# Editing a helical minibinder against RecO

The starting design was a 72-residue minibinder of two helices joined by a loop. Its target was the DNA repair protein RecO from the Microgenomates group, possibly just one domain of it. All structures here were modeled, so every binding effect is a prediction rather than a measurement.

Target: MGRTYKTEGIILKRTNYGEADKILTIYTKHYGKIRALAKGVRRVTSRRGGNVELFNQAILFLNKGRNFDLLTEAQVTKSFKTWRKDLKKVVLAYYFVELVDKLTPDEQASQAVFQLLSYYLDKLGTANLPELTRSFEEALLRELGFGVPQELKQEPGSLKDYIETITEKKLNSQEIAREID

Starting design: MSRAERRLEEARRRYGEALARLRELSAEFERVVDPSGEFSEDAAERFLDEHLDEIFALRDAMRAELRKILRR

Modelled complex:
């Protein structure tokens, strides 16, 4: 049996694995971005599926594994229910987690990035969305060591195109095929 | 009408069409995820699996058209 550990984390991405399981990409407070196997969460009778829903912040109990860690328990601390019925806010949450997922290296912890993501997901419920989006982009770029040119600091709107340019990463918040479109 | 005026008018039209479609999707999302006053995370996940590509394409299109409109 591998070593067990506990950490707080935010679910960035979920992919189906086999018939009943999911592979989770999780941004953890203390261990950076990890991948974990959540067994049985796709079964119709599973009650654990809701604990590992996308965007949930939770205390995670894990066993260290070779390819993926094994998630044995998740205790939700923030489910962000205040905005999950609002499509525009959910889509923006997808963008925020895609930015963190694509712009951060595996297993290099940043408590600042974790807390930044947690704060901005929480603010989706009450904030002006264009202003929140721009604020998140600027804050994340700062934490990752990127600058924002003075000309862009005064322009309204999203920094998505700038981010794609300086990182040379394609941002598509739902699929691999987006680079072909 | 000038060529520039036609391009601005078409940009506004395309922006409005994309916004209208997003509003339709938002209304449908709200109906499917809370049909009886109880939020269904399974319904939300299915809706996103079905529509997220379109939603992001519409947002990207709206951003592109808005840039043309504001560049004046």
């Amino acid at each position: 049996m591998g070593r067990t550990y506990k950490t707080e984390g935010i679910i960035l991405k979920r992919t189906n694995y086999g018939e009943a399981d999911k592979i989770l990409t999780i941004y953890t407070k203390h261990y950076g971005k990890i991948r974990a196997l959540a067994k049985g969460v796709r079964r119709v009778t599973s009650r654990r599926g809701g604990n590992v829903e996308l965007f949930n912040q939770a205390i995670l109990f894990l066993n260290k594994g070779r390819n993926f860690d094994l998630l044995t328990e998740a205790q939700v601390t923030k489910s962000f229910k205040t905005w999950r019925k609002d499509l525009k806010k959910v889509v923006l949450a997808y963008y925020f987690v895609e930015l963190v997922d694509k712009l951060t290296p595996d297993e290099q912890a940043s408590q600042a990035v974790f807390q930044l993501l947690s704060y901005y997901l929480d603010k989706l419920g009450t904030a002006n969305l264009p202003e929140l989006t721009r604020s998140f982009e600027e804050a994340l770029l700062r934490e990752l060591g990127f600058g924002v040119p003075q000309e862009l600091k005064q322009e309204p709107g999203s920094l998505k195109d700038y981010i794609e340019t300086i990182t040379e990463k394609k941002l598509n918040s739902q699929e691999i095929a987006r680079e072909i479109d | 009408m000038s060529r520039a005026e036609r391009r601005l008018e078409e940009a506004r039209r395309r922006y409005g069409e994309a916004l209208a479609r997003l509003r339709e999707l938002s209304a449908e999302f709200e109906r499917v995820v809370d049909p009886s006053g109880e939020f269904s995370e399974d319904a939300a996940e299915r809706f996103l699996d079905e529509h997220l590509d379109e939603i992001f394409a519409l947002r990207d299109a709206m951003r592109a058209e808005l840039r043309k409109i504001l560049r004046r």

The model could not place this binder reliably on RecO, so its residues began without assignable contacts. A script chose the edits, and each variant was compared with the baseline, the best design up to that point.

## The binder's loop and helices

The first variant changed aspartate 34 to threonine and serine 36 to leucine, both in the loop and neither with a known partner. The resulting binder was predicted to bind about as tightly as the baseline and was not kept. Thr34 lay against the target's Lys85, while Leu36 found no lasting contact, so the added hydrophobic surface apparently went unused.

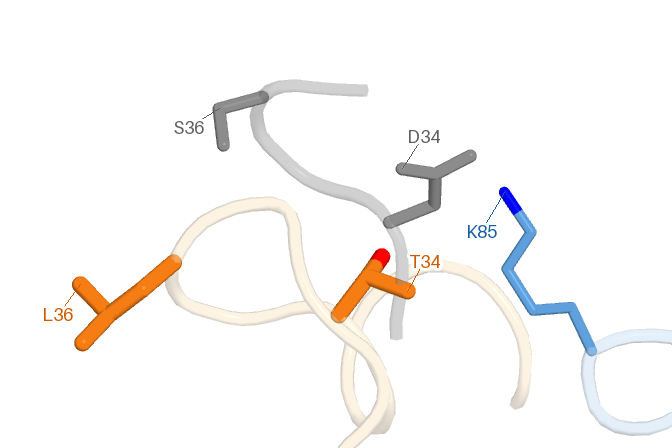
Aspartate 34 to threonine and serine 36 to leucine near target Lys85, with old side chains gray, new ones orange and target residues blue. These views use one predicted model apiece and draw its polar contacts as dashes; a bond that most other predictions lack is treated as absent in the text.

Next came phenylalanine 29 to methionine in the first helix and phenylalanine 56 to tyrosine in the second, neither ring having a defined contact. The predictions suggested that the pair made the binder less potent. Its placement stayed uncertain, and neither edit could be blamed alone.

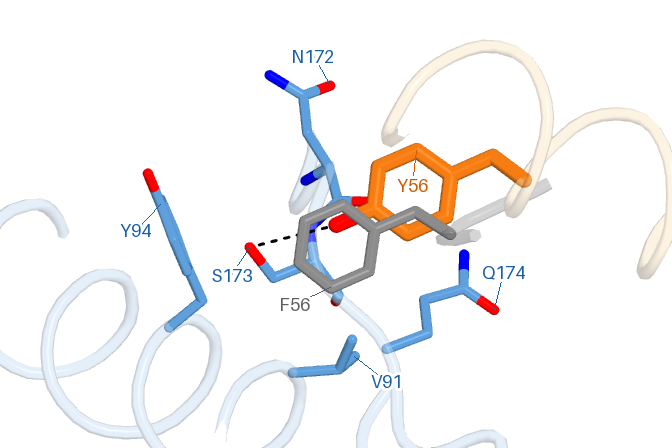
Phenylalanine 56 to tyrosine, with target Val91, Tyr94, Asn172, Ser173 and Gln174.

Aspartate 34 to lysine reversed the charge of that unpartnered loop residue. With this edit, the modeled complex seemed more loosely bound. No dependable pose emerged, but repulsion from the target's Lys85 would fit both this loss and the tolerance of neutral threonine.

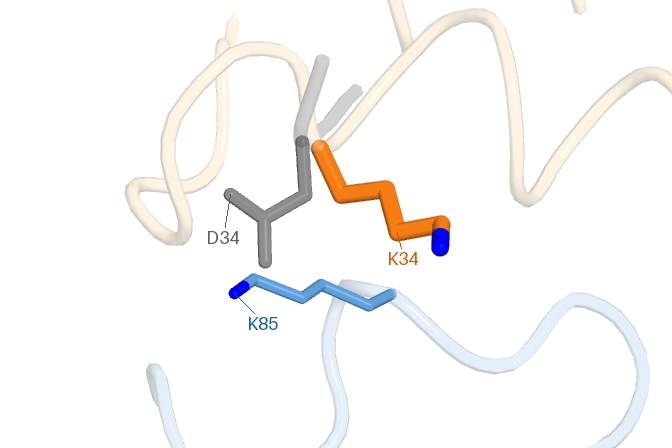
Aspartate 34 to lysine, with target Lys85.

Leucine 25 to isoleucine and leucine 52 to glutamine altered one residue in each helix, both without established contacts. This variant was computed to be a looser binder and remained poorly placed. Isoleucine branches close to the backbone and suits helices less well than leucine, while glutamine gives up hydrophobic surface; either might have mattered.

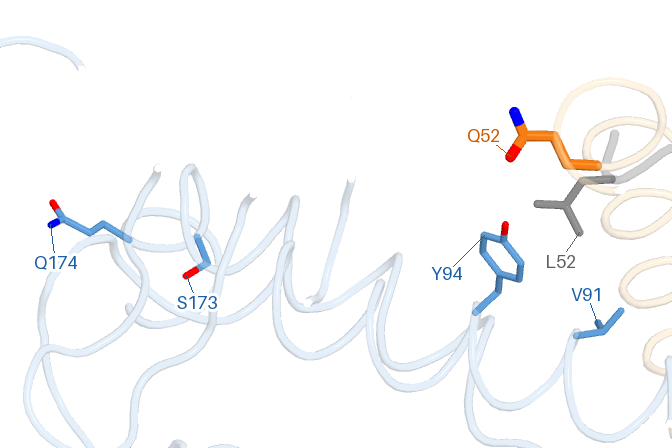
Leucine 52 to glutamine, with target Val91, Tyr94, Ser173 and Gln174.

Leucine 25 to isoleucine was then paired with phenylalanine 56 to leucine, again at positions with no known partners. These edits lowered predicted potency, and the binder found no settled position. The shared isoleucine was a possible culprit, though it was never tested alone.

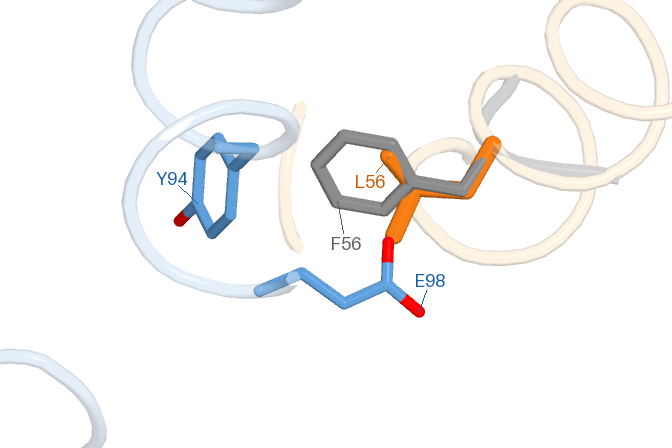
Phenylalanine 56 to leucine, with target Tyr94 and Glu98 and the old binder overlaid on the new pose.

Phenylalanine 47 to leucine and phenylalanine 56 to tyrosine changed two second-helix rings whose contacts were undefined. The complex seemed looser in the prediction. One edit shrank a hydrophobic side chain and the other added a polar hydroxyl, but no trustworthy pose distinguished their effects.

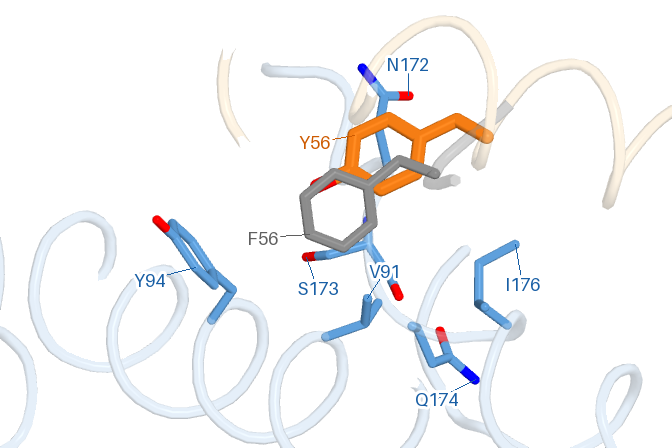
Phenylalanine 56 to tyrosine, with target Val91, Tyr94, Asn172, Ser173, Gln174 and Ile176.

Arginine 67 to histidine shortened a side chain with no assigned partner near the end of the second helix. The result was predicted to bind about as tightly as the baseline, which stayed unchanged. Docking remained uncertain, and the positive charge seemed to matter little in this setting.

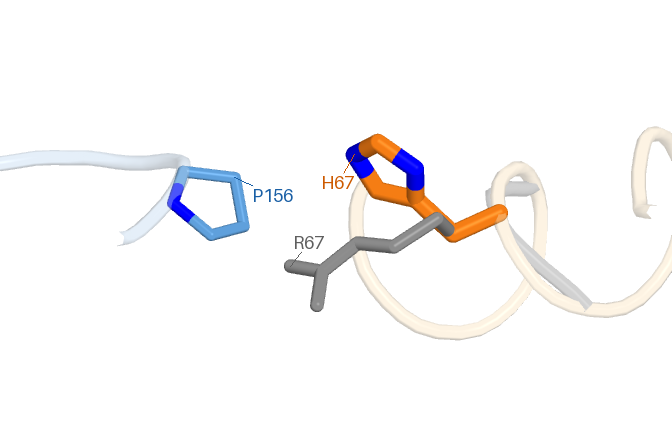
Arginine 67 to histidine, with target Pro156 and the old binder overlaid on the new pose.

Leucine 25 to proline came with arginine 63 to glutamine, one in each helix and neither with identified contacts. Together they made the binder less potent in the model, and its placement stayed unresolved. Proline cannot donate a helical backbone hydrogen bond, so it may have distorted the first helix, although the lost charge could also have contributed.

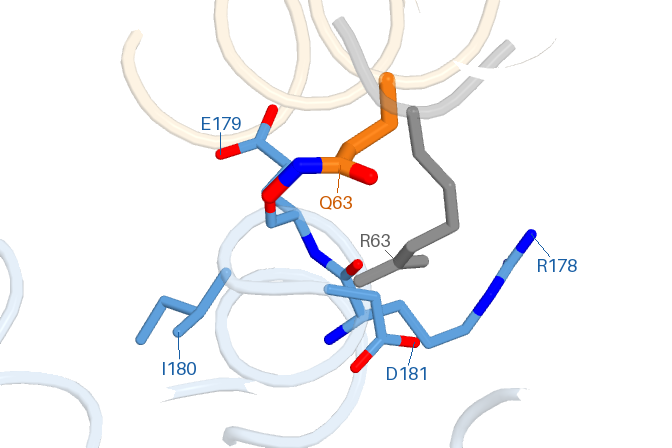
Arginine 63 to glutamine, with target Arg178, Glu179, Ile180 and Asp181 and the old binder overlaid on the new pose.

Phenylalanine 29 to threonine and phenylalanine 47 to leucine removed a ring from each helix, neither with a firm place on RecO. The computed complex seemed more loosely bound and had no reliable arrangement. The smaller side chains plausibly offered too little surface for packing.

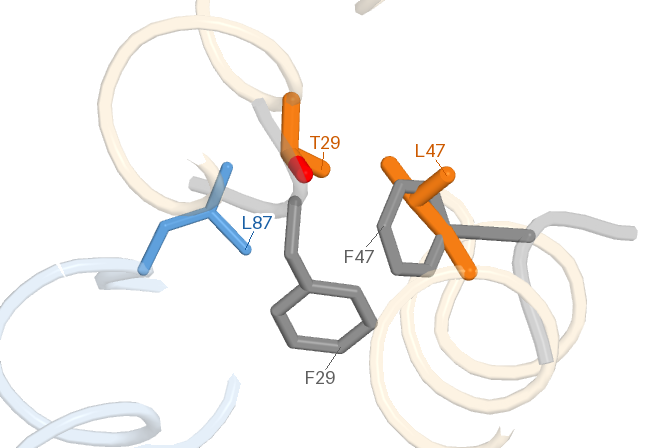
Phenylalanine 29 to threonine and phenylalanine 47 to leucine, with target Leu87 and the old binder overlaid on the new pose.

Phenylalanine 47 to glutamine tested one of those rings alone. The variant was predicted to be a looser binder, again with uncertain docking. This suggested that position 47 needed hydrophobic bulk, whether for folding or for meeting the target.

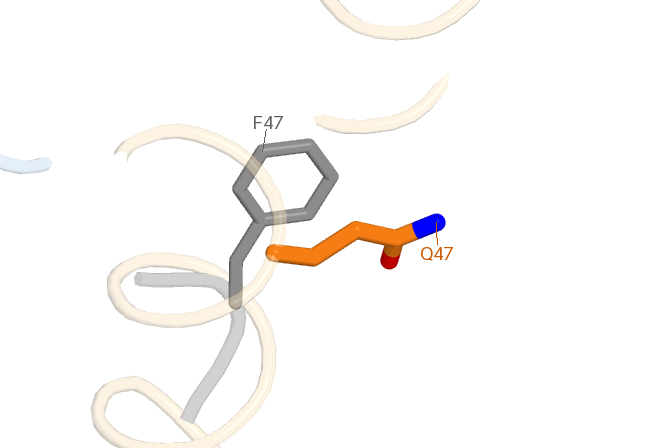
Phenylalanine 47 to glutamine, with the old binder overlaid on the new pose and no target residue near enough to draw.

Phenylalanine 29 to glutamate put a charge in place of the other ring. The edit reduced modeled potency and left the pose in doubt. Along with the methionine and threonine variants, it pointed to a preference for an aromatic side chain here.

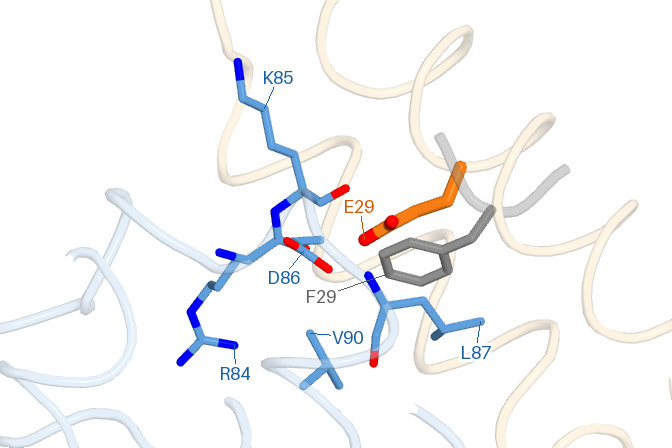
Phenylalanine 29 to glutamate, with target Arg84, Lys85, Asp86, Leu87 and Val90.

## The surface around target Arg84

Glutamate 41 to tyrosine and alanine 64 to valine changed opposite ends of the second helix, where no contacts had been established. With these edits, the predicted complex seemed far more tightly bound, and the variant became the baseline. Tyr41 rested against the target's Glu53 and Arg84, whereas Val64 made no consistent contact. A neutral ring can lie along an arginine without repelling a neighboring glutamate, making Tyr41 the likelier contributor, though the edits were not separated.

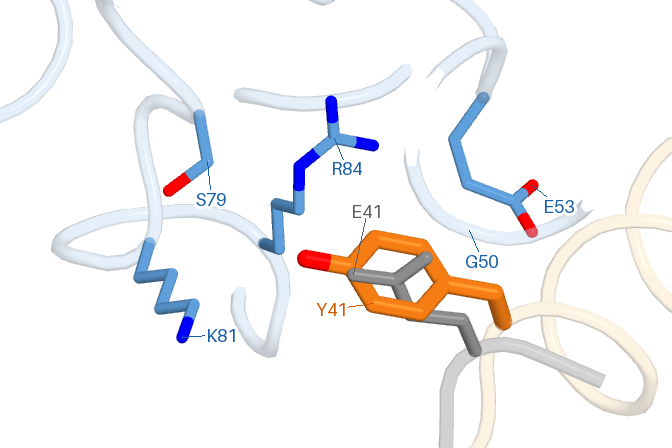
Glutamate 41 to tyrosine, with target Gly50, Glu53, Ser79, Lys81 and Arg84.

Phenylalanine 29 to tyrosine added a hydroxyl to a ring that now sat against the target's Lys85, Leu87 and Val90. The result was computed to be a tighter binder and was carried forward. Tyr29 lost the Val90 contact but kept the other two and hydrogen-bonded to the backbone of target Arg84. It probably helped by preserving aromatic packing, which methionine, threonine and glutamate could not, while adding a polar anchor.

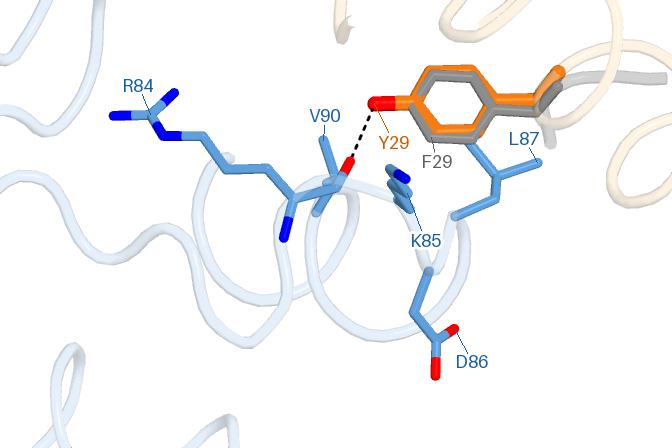
Phenylalanine 29 to tyrosine, with target Arg84, Lys85, Asp86, Leu87 and Val90.

## The second helix and its neighbors

Phenylalanine 47 to arginine replaced a ring lying on target Leu87, while arginine 67 to methionine replaced a residue that only grazed target Glu155 and Asp161. The pair made the binder far less potent in the prediction, and the model could no longer place it reliably. A charge beside Leu87 was the likelier problem, since every replacement of Phe47 had accompanied a loss, but Met67 could not be cleared.

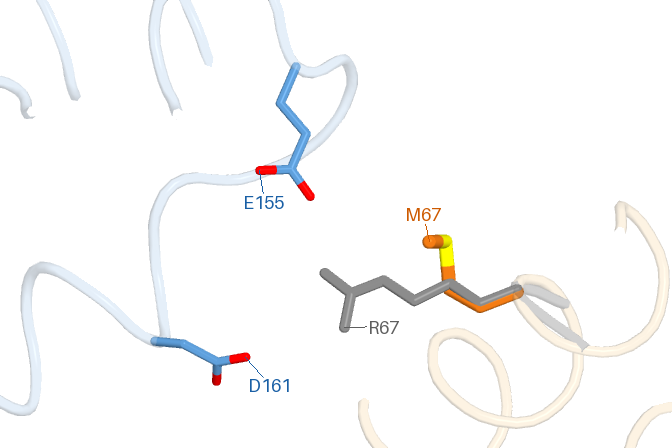
Arginine 67 to methionine, with target Glu155 and Asp161 and the variant overlaid on the earlier pose.

Tyrosine 41 to aspartate removed the ring against target Glu53 and Arg84, and arginine 59 to tryptophan enlarged a residue that brushed target Val91 and Leu92. The modeled complex seemed far more loosely bound. Asp41 formed a salt bridge with Arg84 but pressed its negative charge against Glu53. Trp59 settled on Val91 and Leu92, yet the binder shifted and its Asp60 lost a salt bridge to target Lys160. The new contacts apparently could not repay the repulsion and displacement.

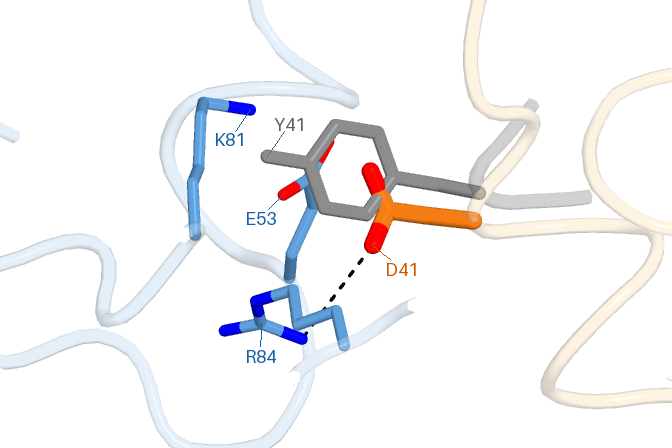
Tyrosine 41 to aspartate, with target Glu53, Lys81 and Arg84.

Tyrosine 41 to aspartate was also combined with arginine 14 to leucine, at a first-helix position that had no regular contact with RecO. This variant was predicted to be a looser binder than the baseline. Leu14 made no lasting contact either, while Asp41 no longer touched Arg84, and both it and the binder's Glu45 lay near target Glu53. Crowded negative charge and the missing ring were plausible causes, although aspartate was never tested alone.

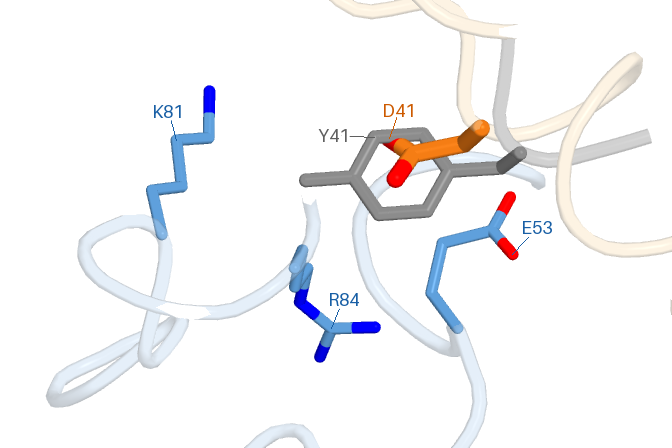
Tyrosine 41 to aspartate, with target Glu53, Lys81 and Arg84.

## Where the two helices face the target's loop

Glycine 16 to alanine and alanine 44 to glutamine lengthened one residue in each helix, neither in steady contact with RecO. These edits raised predicted potency, and the variant became the baseline. Gln44 reached far enough to hydrogen-bond with target Arg84. Ala16 stayed out of the interface but may have steadied its helix, as alanine favors helices more than glycine does. Either or both could explain the gain.

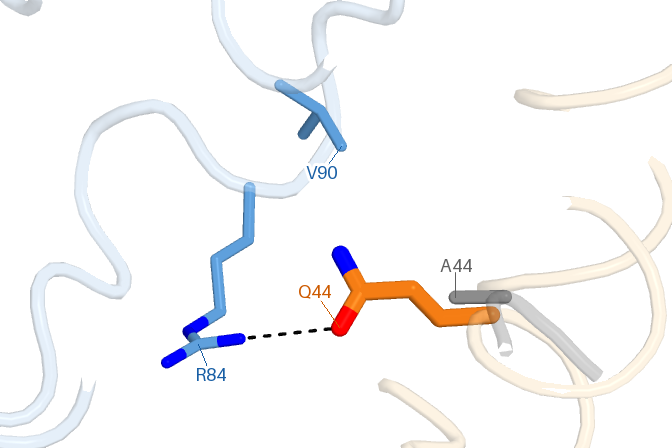
Alanine 44 to glutamine, with target Arg84 and Val90.

Tyrosine 29 to phenylalanine removed the hydroxyl bonded to the backbone of target Arg84, and glutamate 30 to aspartate shortened a residue that skimmed target Lys85. With these edits, the computed complex seemed far more loosely bound. Phe29 kept Lys85 and Leu87 and regained Val90, while Asp30 still only grazed Lys85. However, the backbone hydrogen bond vanished, as did the one from the binder's Gln44 to Arg84. The two bonds may have supported each other, though aspartate's poorer fit in a helix could have added to the loss.

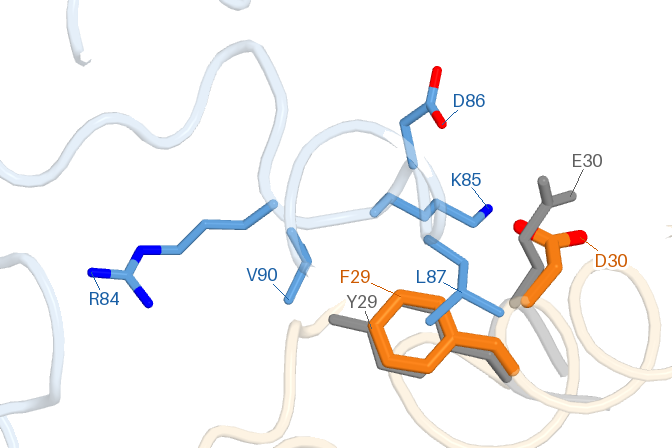
Tyrosine 29 to phenylalanine and glutamate 30 to aspartate, with target Arg84, Lys85, Asp86, Leu87 and Val90.

## The interface as a whole

The best design overall carried glycine 16 to alanine, phenylalanine 29 to tyrosine, glutamate 41 to tyrosine, alanine 44 to glutamine and alanine 64 to valine. It was predicted to bind far more tightly than the start, with a confidently modeled interface.

Final design: MSRAERRLEEARRRYAEALARLRELSAEYERVVDPSGEFSYDAQERFLDEHLDEIFALRDAMRVELRKILRR

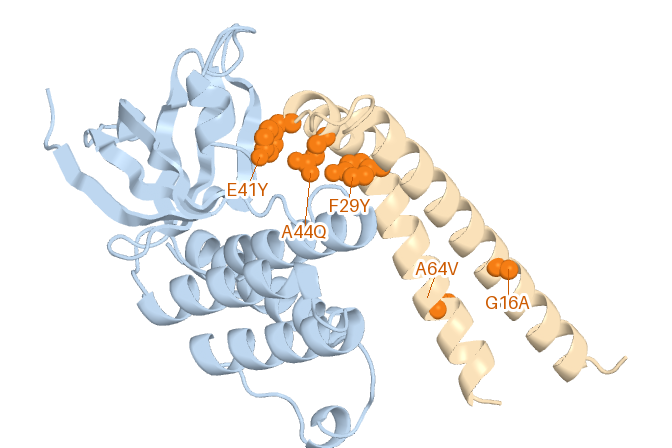
The final complex, with the target pale blue, the binder pale orange and side chains that differ from the start as orange spheres.

The predictions favored a binder that surrounded the target's Arg84 with neutral aromatic and polar groups: Tyr29 bonding to its backbone, Gln44 supplying another hydrogen bond, and Tyr41 lying against it and Glu53. Only the tyrosine at 29 was shown to help on its own. In the binder's loop, Phe39 covered target Arg84 and Lys85, and Asp34 paired with Lys85.

Beside this site, the models favored hydrophobic side chains over the target's helix. The binder's Phe47 and Ile55 met Leu87, Leu48 met Val90, Leu52 met Tyr94, and Phe56 spanned Val91, Tyr94 and Tyr95. Salt bridges lined the edges, joining binder Glu45 to target Arg14 and Lys22, binder Asp60 to target Lys160, and binder Arg63 and Arg67 to target Asp161.

The predictions argued against losing the rings at binder positions 29 and 47, dropping the hydroxyl at 29, or placing lysine at 34. With less certainty, since these edits came in pairs, they also disfavored an acid at 41 beside target Glu53, tryptophan at 59, and replacing Leu25, Leu52 or Phe56.